# An antibody Fv against an acyl carrier protein

The target is the acyl carrier protein of an Omnitrophica bacterium.

Target sequence: MKTDEILHVIYDVIDDFNEEYDDYHLEKNPNTILFGPGRQLDSLGFVNLIVAVEERLCDETGQSLTLADEKAMSRQNSPFRTIATLSEYIQSRLEEQS

Starting Fv, numbered sequentially along each chain: VH: EVQLVQSGAEVKKPGASVKVSCKASGYTLNSRSFYWVRQAPGQGLEWIGEIHIKDSKTNFNEKFKSRATLTVDTSTSTAYLELSSLRSEDTAVYYCARGVDLEYWGQGTLVTVSS VL: DIQMTQSPSSLSASVGDRVTITCKASQNFYADLAWFQQKPGKAPKGLIYSNSNLQSGVPSRFSGSGSGTDFTLTISSLQPEDFATYYCQQSGILTYTFGQGTKVEIK

This is the structural model for those sequences.
Amino acid sequence: MKTDEILHVIYDVIDDFNEEYDDYHLEKNPNTILFGPGRQLDSLGFVNLIVAVEERLCDETGQSLTLADEKAMSRQNSPFRTIATLSEYIQSRLEEQS
Amino acid sequence: EVQLVQSGAEVKKPGASVKVSCKASGYTLNSRSFYWVRQAPGQGLEWIGEIHIKDSKTNFNEKFKSRATLTVDTSTSTAYLELSSLRSEDTAVYYCARGVDLEYWGQGTLVTVSS
Amino acid sequence: DIQMTQSPSSLSASVGDRVTITCKASQNFYADLAWFQQKPGKAPKGLIYSNSNLQSGVPSRFSGSGSGTDFTLTISSLQPEDFATYYCQQSGILTYTFGQGTKVEIK
Repeated sequence: MKTDEILHVIYDVIDDFNEEYDDYHLEKNPNTILFGPGRQLDSLGFVNLIVAVEERLCDETGQSLTLADEKAMSRQNSPFRTIATLSEYIQSRLEEQS
Repeated sequence: EVQLVQSGAEVKKPGASVKVSCKASGYTLNSRSFYWVRQAPGQGLEWIGEIHIKDSKTNFNEKFKSRATLTVDTSTSTAYLELSSLRSEDTAVYYCARGVDLEYWGQGTLVTVSS
Repeated sequence: DIQMTQSPSSLSASVGDRVTITCKASQNFYADLAWFQQKPGKAPKGLIYSNSNLQSGVPSRFSGSGSGTDFTLTISSLQPEDFATYYCQQSGILTYTFGQGTKVEIK
């Protein structure tokens, strides 16, 4: 799965989030901050987003990918920092499973 | 303009339960959760848990997970903390808070647990 | 479990002094750190969010800095209304941990 395709999955999840939660307004931009300083999501909102991305990826690829795991989220250079870093992380994880 | 108004002080015996309410008023679109924090007399702040308003998902400090219940009534914009099996060490001021960065705090509810 | 340790636990200072309070995390999680001020009988008040950003209405004499495990709150010129207890608070994924507090007293 190419980075562009992964970005569109994330953006579709963000659209669903923005529609379901009137007070969320996440920008569909590779630099949008998801986690850490400057984030707009609380901890539960962030976890919900990641789980929704996992579910959408499973639907589209047939691969079960667990992104919401404690070790990945606790790394000093978190892959969850922005949409861009998340998409790169997903790509590498999907390639590892193939 | 955002205000969090909590229920009044409570006196309880060990083994009882207490239910503290927190009503949000004003314009509060910046937060998806109610947070609960307590402070024992002369002590620091201790996080209890949070509840996400729209889906009622919860996340607890493990210390309280077995005894704390969080609920929210969206029709009244009111959150509730229920703490069961009370002990004397549960004597504290209980605060609710909102905002991604805990910008808004209730006035606190003193719960006293004594024999 | 992330533990937040503040130093010092108390200090005495005079009006006009520069005050520095540190907060150290037990682990380097990707932390979002806030600072709070609390006066006796009052709820905490937010000062700093996201490590270094001033909350609305907070005087510019307050500043936050740091990253990783080591964070600092600085008051550049202490005022009479700044005598209070200060708490750091770490927001990680599904964890929220307060430091034990630093009491700033009049000398």

All structures and binding effects described here are computed estimates, and none has been checked by experiment.

## CDR-H2 and the surface around Leu44

The first trial is H:H52L (H: and L: mark the antibody's heavy and light chains; target residues have no prefix). H:His52 rests against Tyr21 and Leu44. The variant's predicted binding outperforms the starting design's, making it the incumbent, the best design so far. Leucine keeps only the Leu44 contact, but H:Lys57 now also meets Leu44, H:Ser33 gains a backbone hydrogen bond to Asp42, and H:Glu50 no longer crowds that like charge. A nonpolar side chain probably suits Leu44 better and lets its neighbors settle.

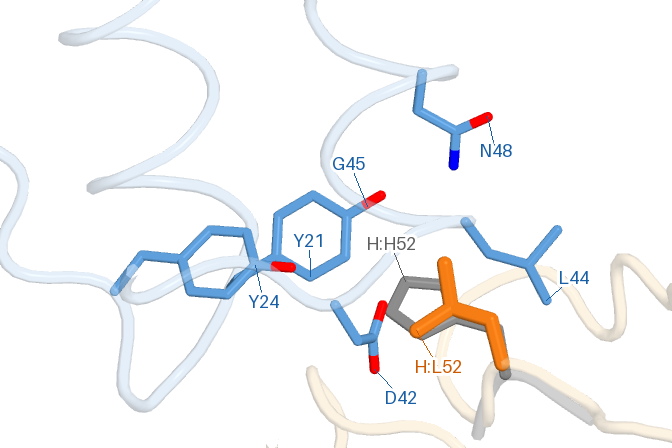
H:H52L near Tyr21 and Leu44, with the old side chain in gray, the new one in orange and target residues in blue. Throughout, dashed lines are the polar contacts of just the one model drawn; a bond that most other predictions lack is treated as absent in the text.

Consider next H:K54R. H:Lys54 lies against Glu20 and Tyr21 and hydrogen-bonds to the Glu20 backbone. The mutation is predicted to hurt binding and is set aside. Arginine touches both residues but trades the backbone bond for a salt bridge with Glu20. That may be a poor exchange, since water competes strongly for exposed charges.

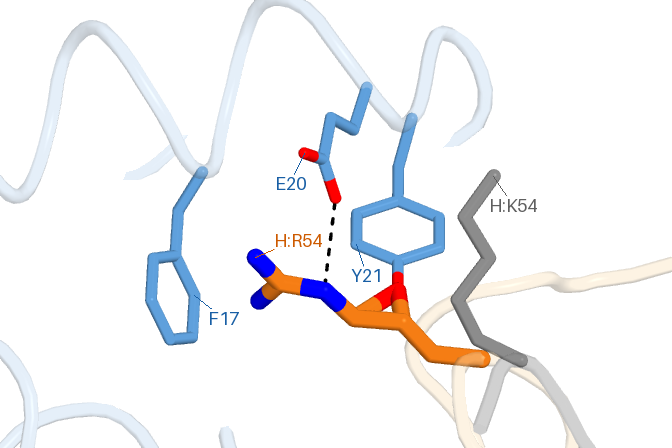
H:K54R beside Glu20 and Tyr21.

H:K57L replaces a lysine that touches Leu44 and Asn48 and hydrogen-bonds to the latter. For this variant, modeled binding is about steady, and the incumbent stays. Leucine retains only the packing against Asn48, so the hydrogen bond seems dispensable, though new contacts elsewhere, including one from H:Asp55 to Tyr21, may compensate.

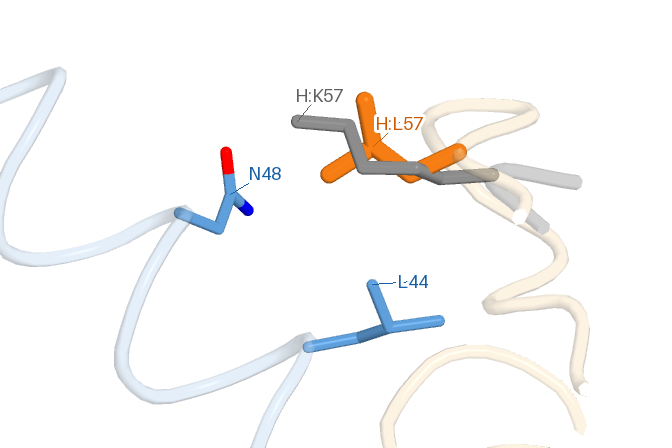
H:K57L with Leu44 and Asn48.

## CDR-H1 and the loops flanking the site

The next trial combines H:S31F + H:S33Y + H:K54L. H:Ser31 touches Tyr21 and hydrogen-bonds to Asp23 and Tyr24, H:Ser33 bonds to Asp42, and H:Lys54 holds the Glu20 backbone. The combination is expected to leave the Fv binding far less tightly, and it is dropped. No reliable bound arrangement emerges. Replacing polar groups with bulky, largely nonpolar ones plausibly breaks hydrogen bonds and crowds the interface, but no single mutation can be blamed.

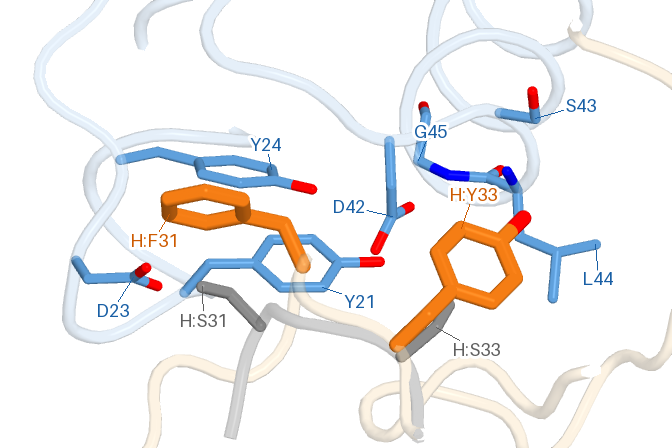
H:S31F and H:S33Y near Asp23 and Asp42, with the variant laid onto the earlier design's pose.

H:S31M + L:Y30D + L:S50Q changes the same H:Ser31 along with two light-chain residues. L:Tyr30 lies against Phe35, Gly36 and Gln76 and hydrogen-bonds to Arg81, while L:Ser50 touches Pro37. This variant's predicted binding underperforms the incumbent's. L:Asp30 finds backbone hydrogen bonds at Asn77 and Ser78, as L:Gln50 does at Gly38 and Arg39. H:Met31, however, only grazes Asp23, and H:Ser33 loses its backbone bond to Asp42. The loosened CDR-H1 is a possible cause.

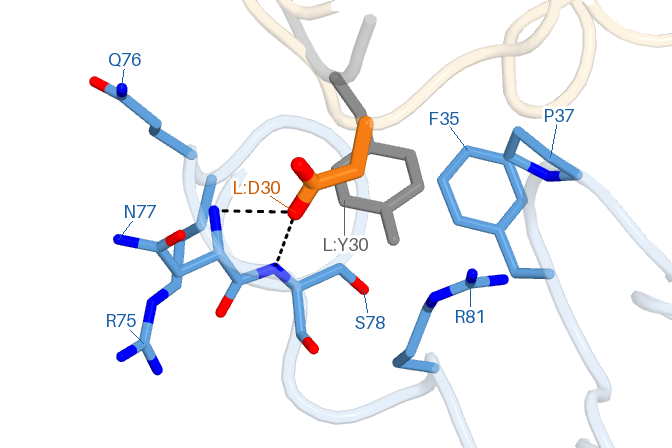
L:Y30D among Phe35, Asn77, Ser78 and Arg81.

Now take H:S31D + H:V100T + L:Y30D, which revisits H:Ser31 and L:Tyr30 and alters a valine resting on Arg39. The set is predicted to help binding and becomes the incumbent. H:Asp31 hydrogen-bonds to the backbone of Asp22 and Asp23, despite their like charges, and H:Tyr27 gains a bond to Asp23. H:Thr100 bonds to the backbone of Gln40, and L:Asp30 to that of Ser78. Short polar side chains seem to suit these exposed loop backbones. The credit belongs to the set, particularly as L:Y30D also appears in the preceding, weaker variant.

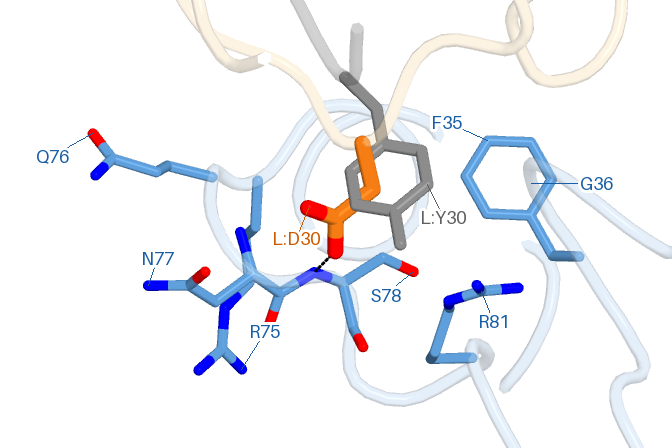
L:Y30D with Phe35, Ser78 and Arg81.

## The Gly36–Arg39 loop and the Leu44 helix

L:D32N removes the charge from an aspartate that touches Gly36 and forms a salt bridge with Arg39. Computed binding is essentially level, so the aspartate stays. Asparagine hydrogen-bonds to Arg39 and lies along Gly36 and Pro37. H:Asp101 picks up a salt bridge to Arg39, while two light-chain bonds to Ser43 disappear. The target apparently does not require a charge at this position.

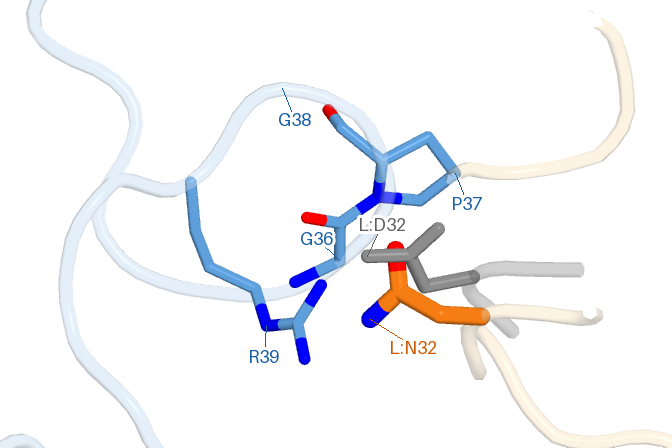
L:D32N beside Gly36, Pro37 and Arg39.

H:K57V returns to the lysine that touches Leu44 and hydrogen-bonds to Asn48. It probably leaves the Fv binding less tightly in the model, and is not kept. Valine scarcely reaches either residue, and the bonds from L:Gly92 and L:Tyr96 to Ser43 are lost. Since leucine is tolerated here, reach may matter more than charge.

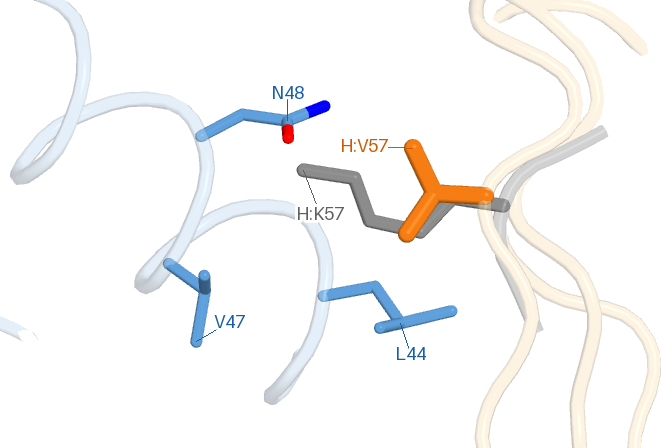
H:K57V with Leu44, Val47 and Asn48.

L:D32L is another substitution for the aspartate that contacts Gly36 and pairs with Arg39. The variant's modeled binding surpasses the incumbent's, and it takes over. Leucine spreads across Gly36, Pro37 and Arg39, while H:Thr100 exchanges its Gln40 bond for a backbone bond to Arg39 and a contact with Asp42. Asparagine touches the same residues without benefit, so the gain likely comes from covering the proline ring and the arginine's hydrocarbon stem with a nonpolar group.

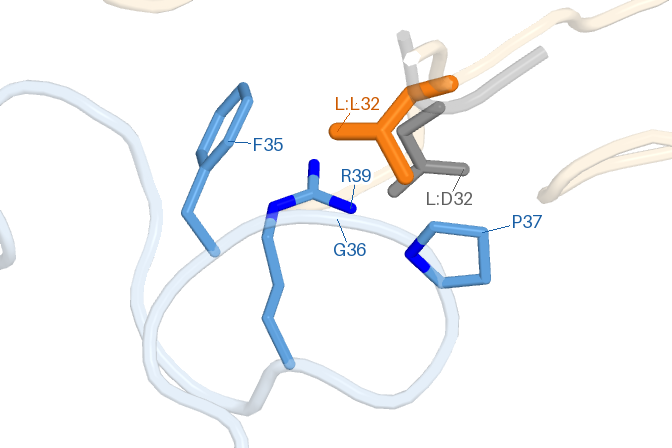
L:D32L against Gly36, Pro37 and Arg39.

Consider H:L52F, which enlarges the leucine resting on Leu44. It is expected to weaken binding, and leucine remains. Phenylalanine reaches Tyr21, Leu44 and Gly45, but H:Lys57 loses its contact with Asn48. Both rings tried here, histidine and phenylalanine, touch more residues than leucine yet fare worse, suggesting that the space favors an aliphatic shape.

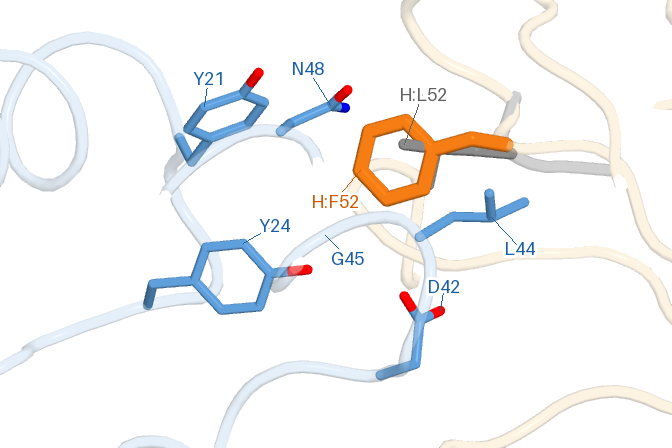
H:L52F among Tyr21, Leu44 and Gly45.

## The Glu20–Tyr24 stretch and the light-chain loops

H:D31M + L:N28S + L:L94Y alters the aspartate bonded to the Asp22–Asp23 backbone, an asparagine touching Gln76, and a leucine seated on Ser43, Leu44 and Val47. For this combination, predicted binding is far lower, and it is discarded. The model cannot place the variant with confidence. Methionine cannot reproduce the aspartate's hydrogen bonds, and tyrosine may be too large against the helix, but these effects cannot be separated.

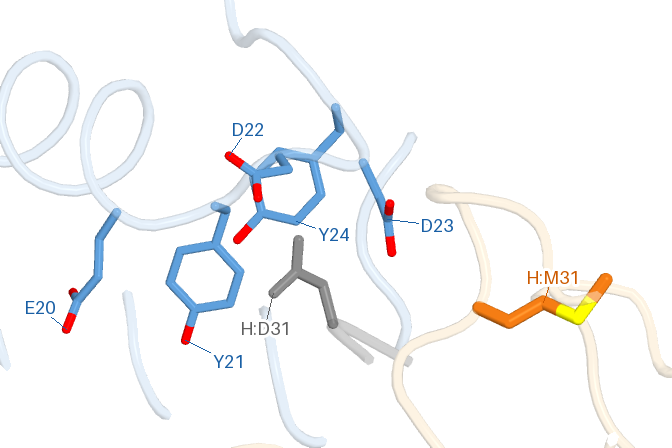
H:D31M near Asp22 and Asp23, with the variant laid onto the earlier design's pose.

H:K54R is tried again on the present incumbent, where the lysine still touches Glu20 and Tyr21 and bonds to the Glu20 backbone. The Fv is expected to bind about as tightly as before, so lysine is retained. This time arginine touches only Tyr21. The contacts do not explain why the earlier penalty disappears, but arginine offers no predicted advantage in either background.

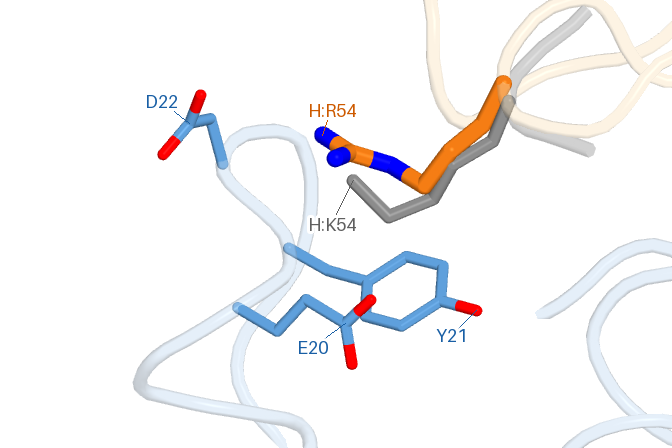
H:K54R with Glu20, Tyr21 and Asp22.

In H:D31N + H:I51V + L:L32E, the residues replaced are the backbone-bonding H:Asp31, an isoleucine that merely brushes Leu44, and the leucine covering Gly36, Pro37 and Arg39. The variant's computed binding falls far short of the incumbent's. H:Asn31 bonds through its own backbone to Asp23 and Tyr24 but lacks the aspartate's side-chain bonds, and H:Val51 remains marginal. L:Glu32 forms a salt bridge with Arg39, while H:Thr100 loses its backbone bond there and its Asp42 contact. Losing the nonpolar cover at L:32 could contribute, as could the change at H:31.

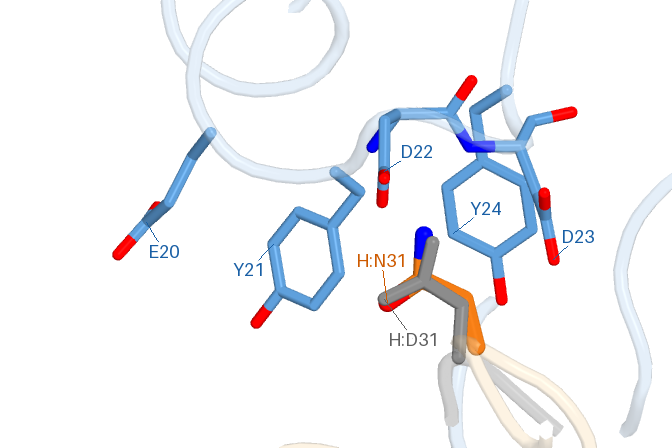
H:D31N beside Tyr21, Asp23 and Tyr24.

## Around Arg39 and Pro37

Next comes H:D101Y, at an aspartate that forms a salt bridge with Arg39. It is predicted to hurt binding severely and is not adopted. Tyrosine hydrogen-bonds to the Arg39 backbone but cannot pair with its charge, and H:Thr100 shifts its bonding toward Gln40 and leaves Asp42. With leucine at L:32, H:Asp101 is the arginine's only salt-bridge partner, which may explain the size of the loss.

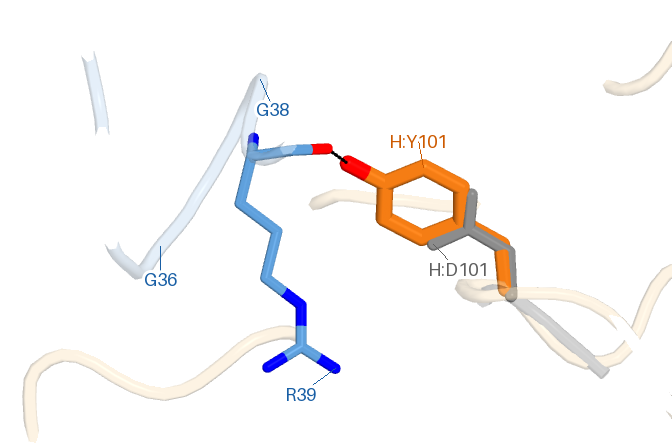
H:D101Y near Gly38 and Arg39.

L:A31G trims an alanine that has no consistent contact with the target. Modeled binding is little changed, and the incumbent stands. Glycine only brushes Pro37, and H:Asp31 gains contacts with Tyr24 to no evident benefit. The position appears peripheral.

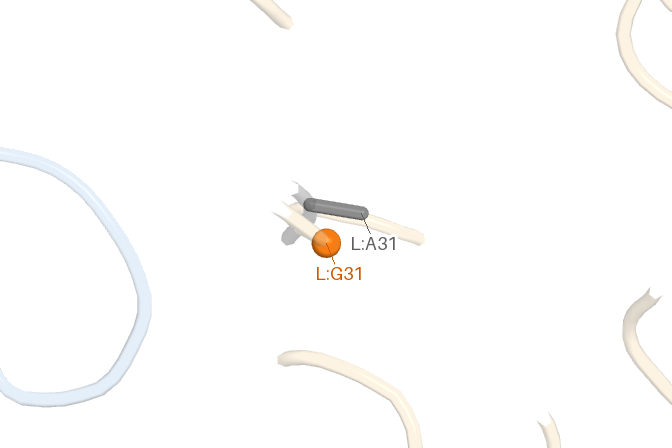
L:A31G, with no target residue close enough to be drawn.

## The final design and the target's preferences

The best design carries H:S31D + H:H52L + H:V100T + L:Y30D + L:D32L. Its predicted binding is far better than the starting Fv's, though confidence in the modeled interface is only moderate.

Final sequence: VH: EVQLVQSGAEVKKPGASVKVSCKASGYTLNDRSFYWVRQAPGQGLEWIGEILIKDSKTNFNEKFKSRATLTVDTSTSTAYLELSSLRSEDTAVYYCARGTDLEYWGQGTLVTVSS VL: DIQMTQSPSSLSASVGDRVTITCKASQNFDALLAWFQQKPGKAPKGLIYSNSNLQSGVPSRFSGSGSGTDFTLTISSLQPEDFATYYCQQSGILTYTFGQGTKVEIK

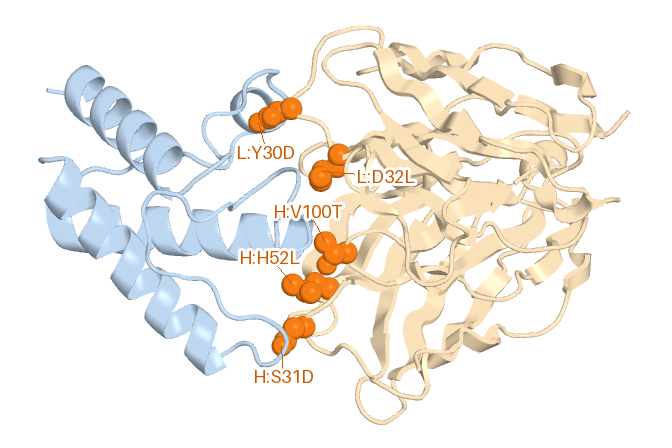
The final complex, with the target in pale blue, the Fv in pale orange and the side chains that differ from the start as orange spheres.

The predictions favor leucine at H:52 against Leu44 and at L:32 over Gly36, Pro37 and Arg39, with aspartate at H:101 to meet the arginine's charge. H:57 appears to need enough length to reach Asn48, and lysine serves at H:54 beside Glu20. Short polar residues are favored at H:31, H:100 and L:30, although that evidence comes from their joint introduction.

Other contacts persist without having been tested individually: H:Ser33 bonds to Asp42, L:Leu94 sits on Leu44 and Val47, and L:Ile93 lies among Phe35, Phe46, Met73 and Phe80.

The models argue against rings at H:52, valine at H:57, tyrosine at H:101 and combinations that put bulky nonpolar groups in CDR-H1. They also caution against pursuing salt bridges for their own sake, since neither the new pair with Glu20 nor the second pair with Arg39 accompanies better predicted binding.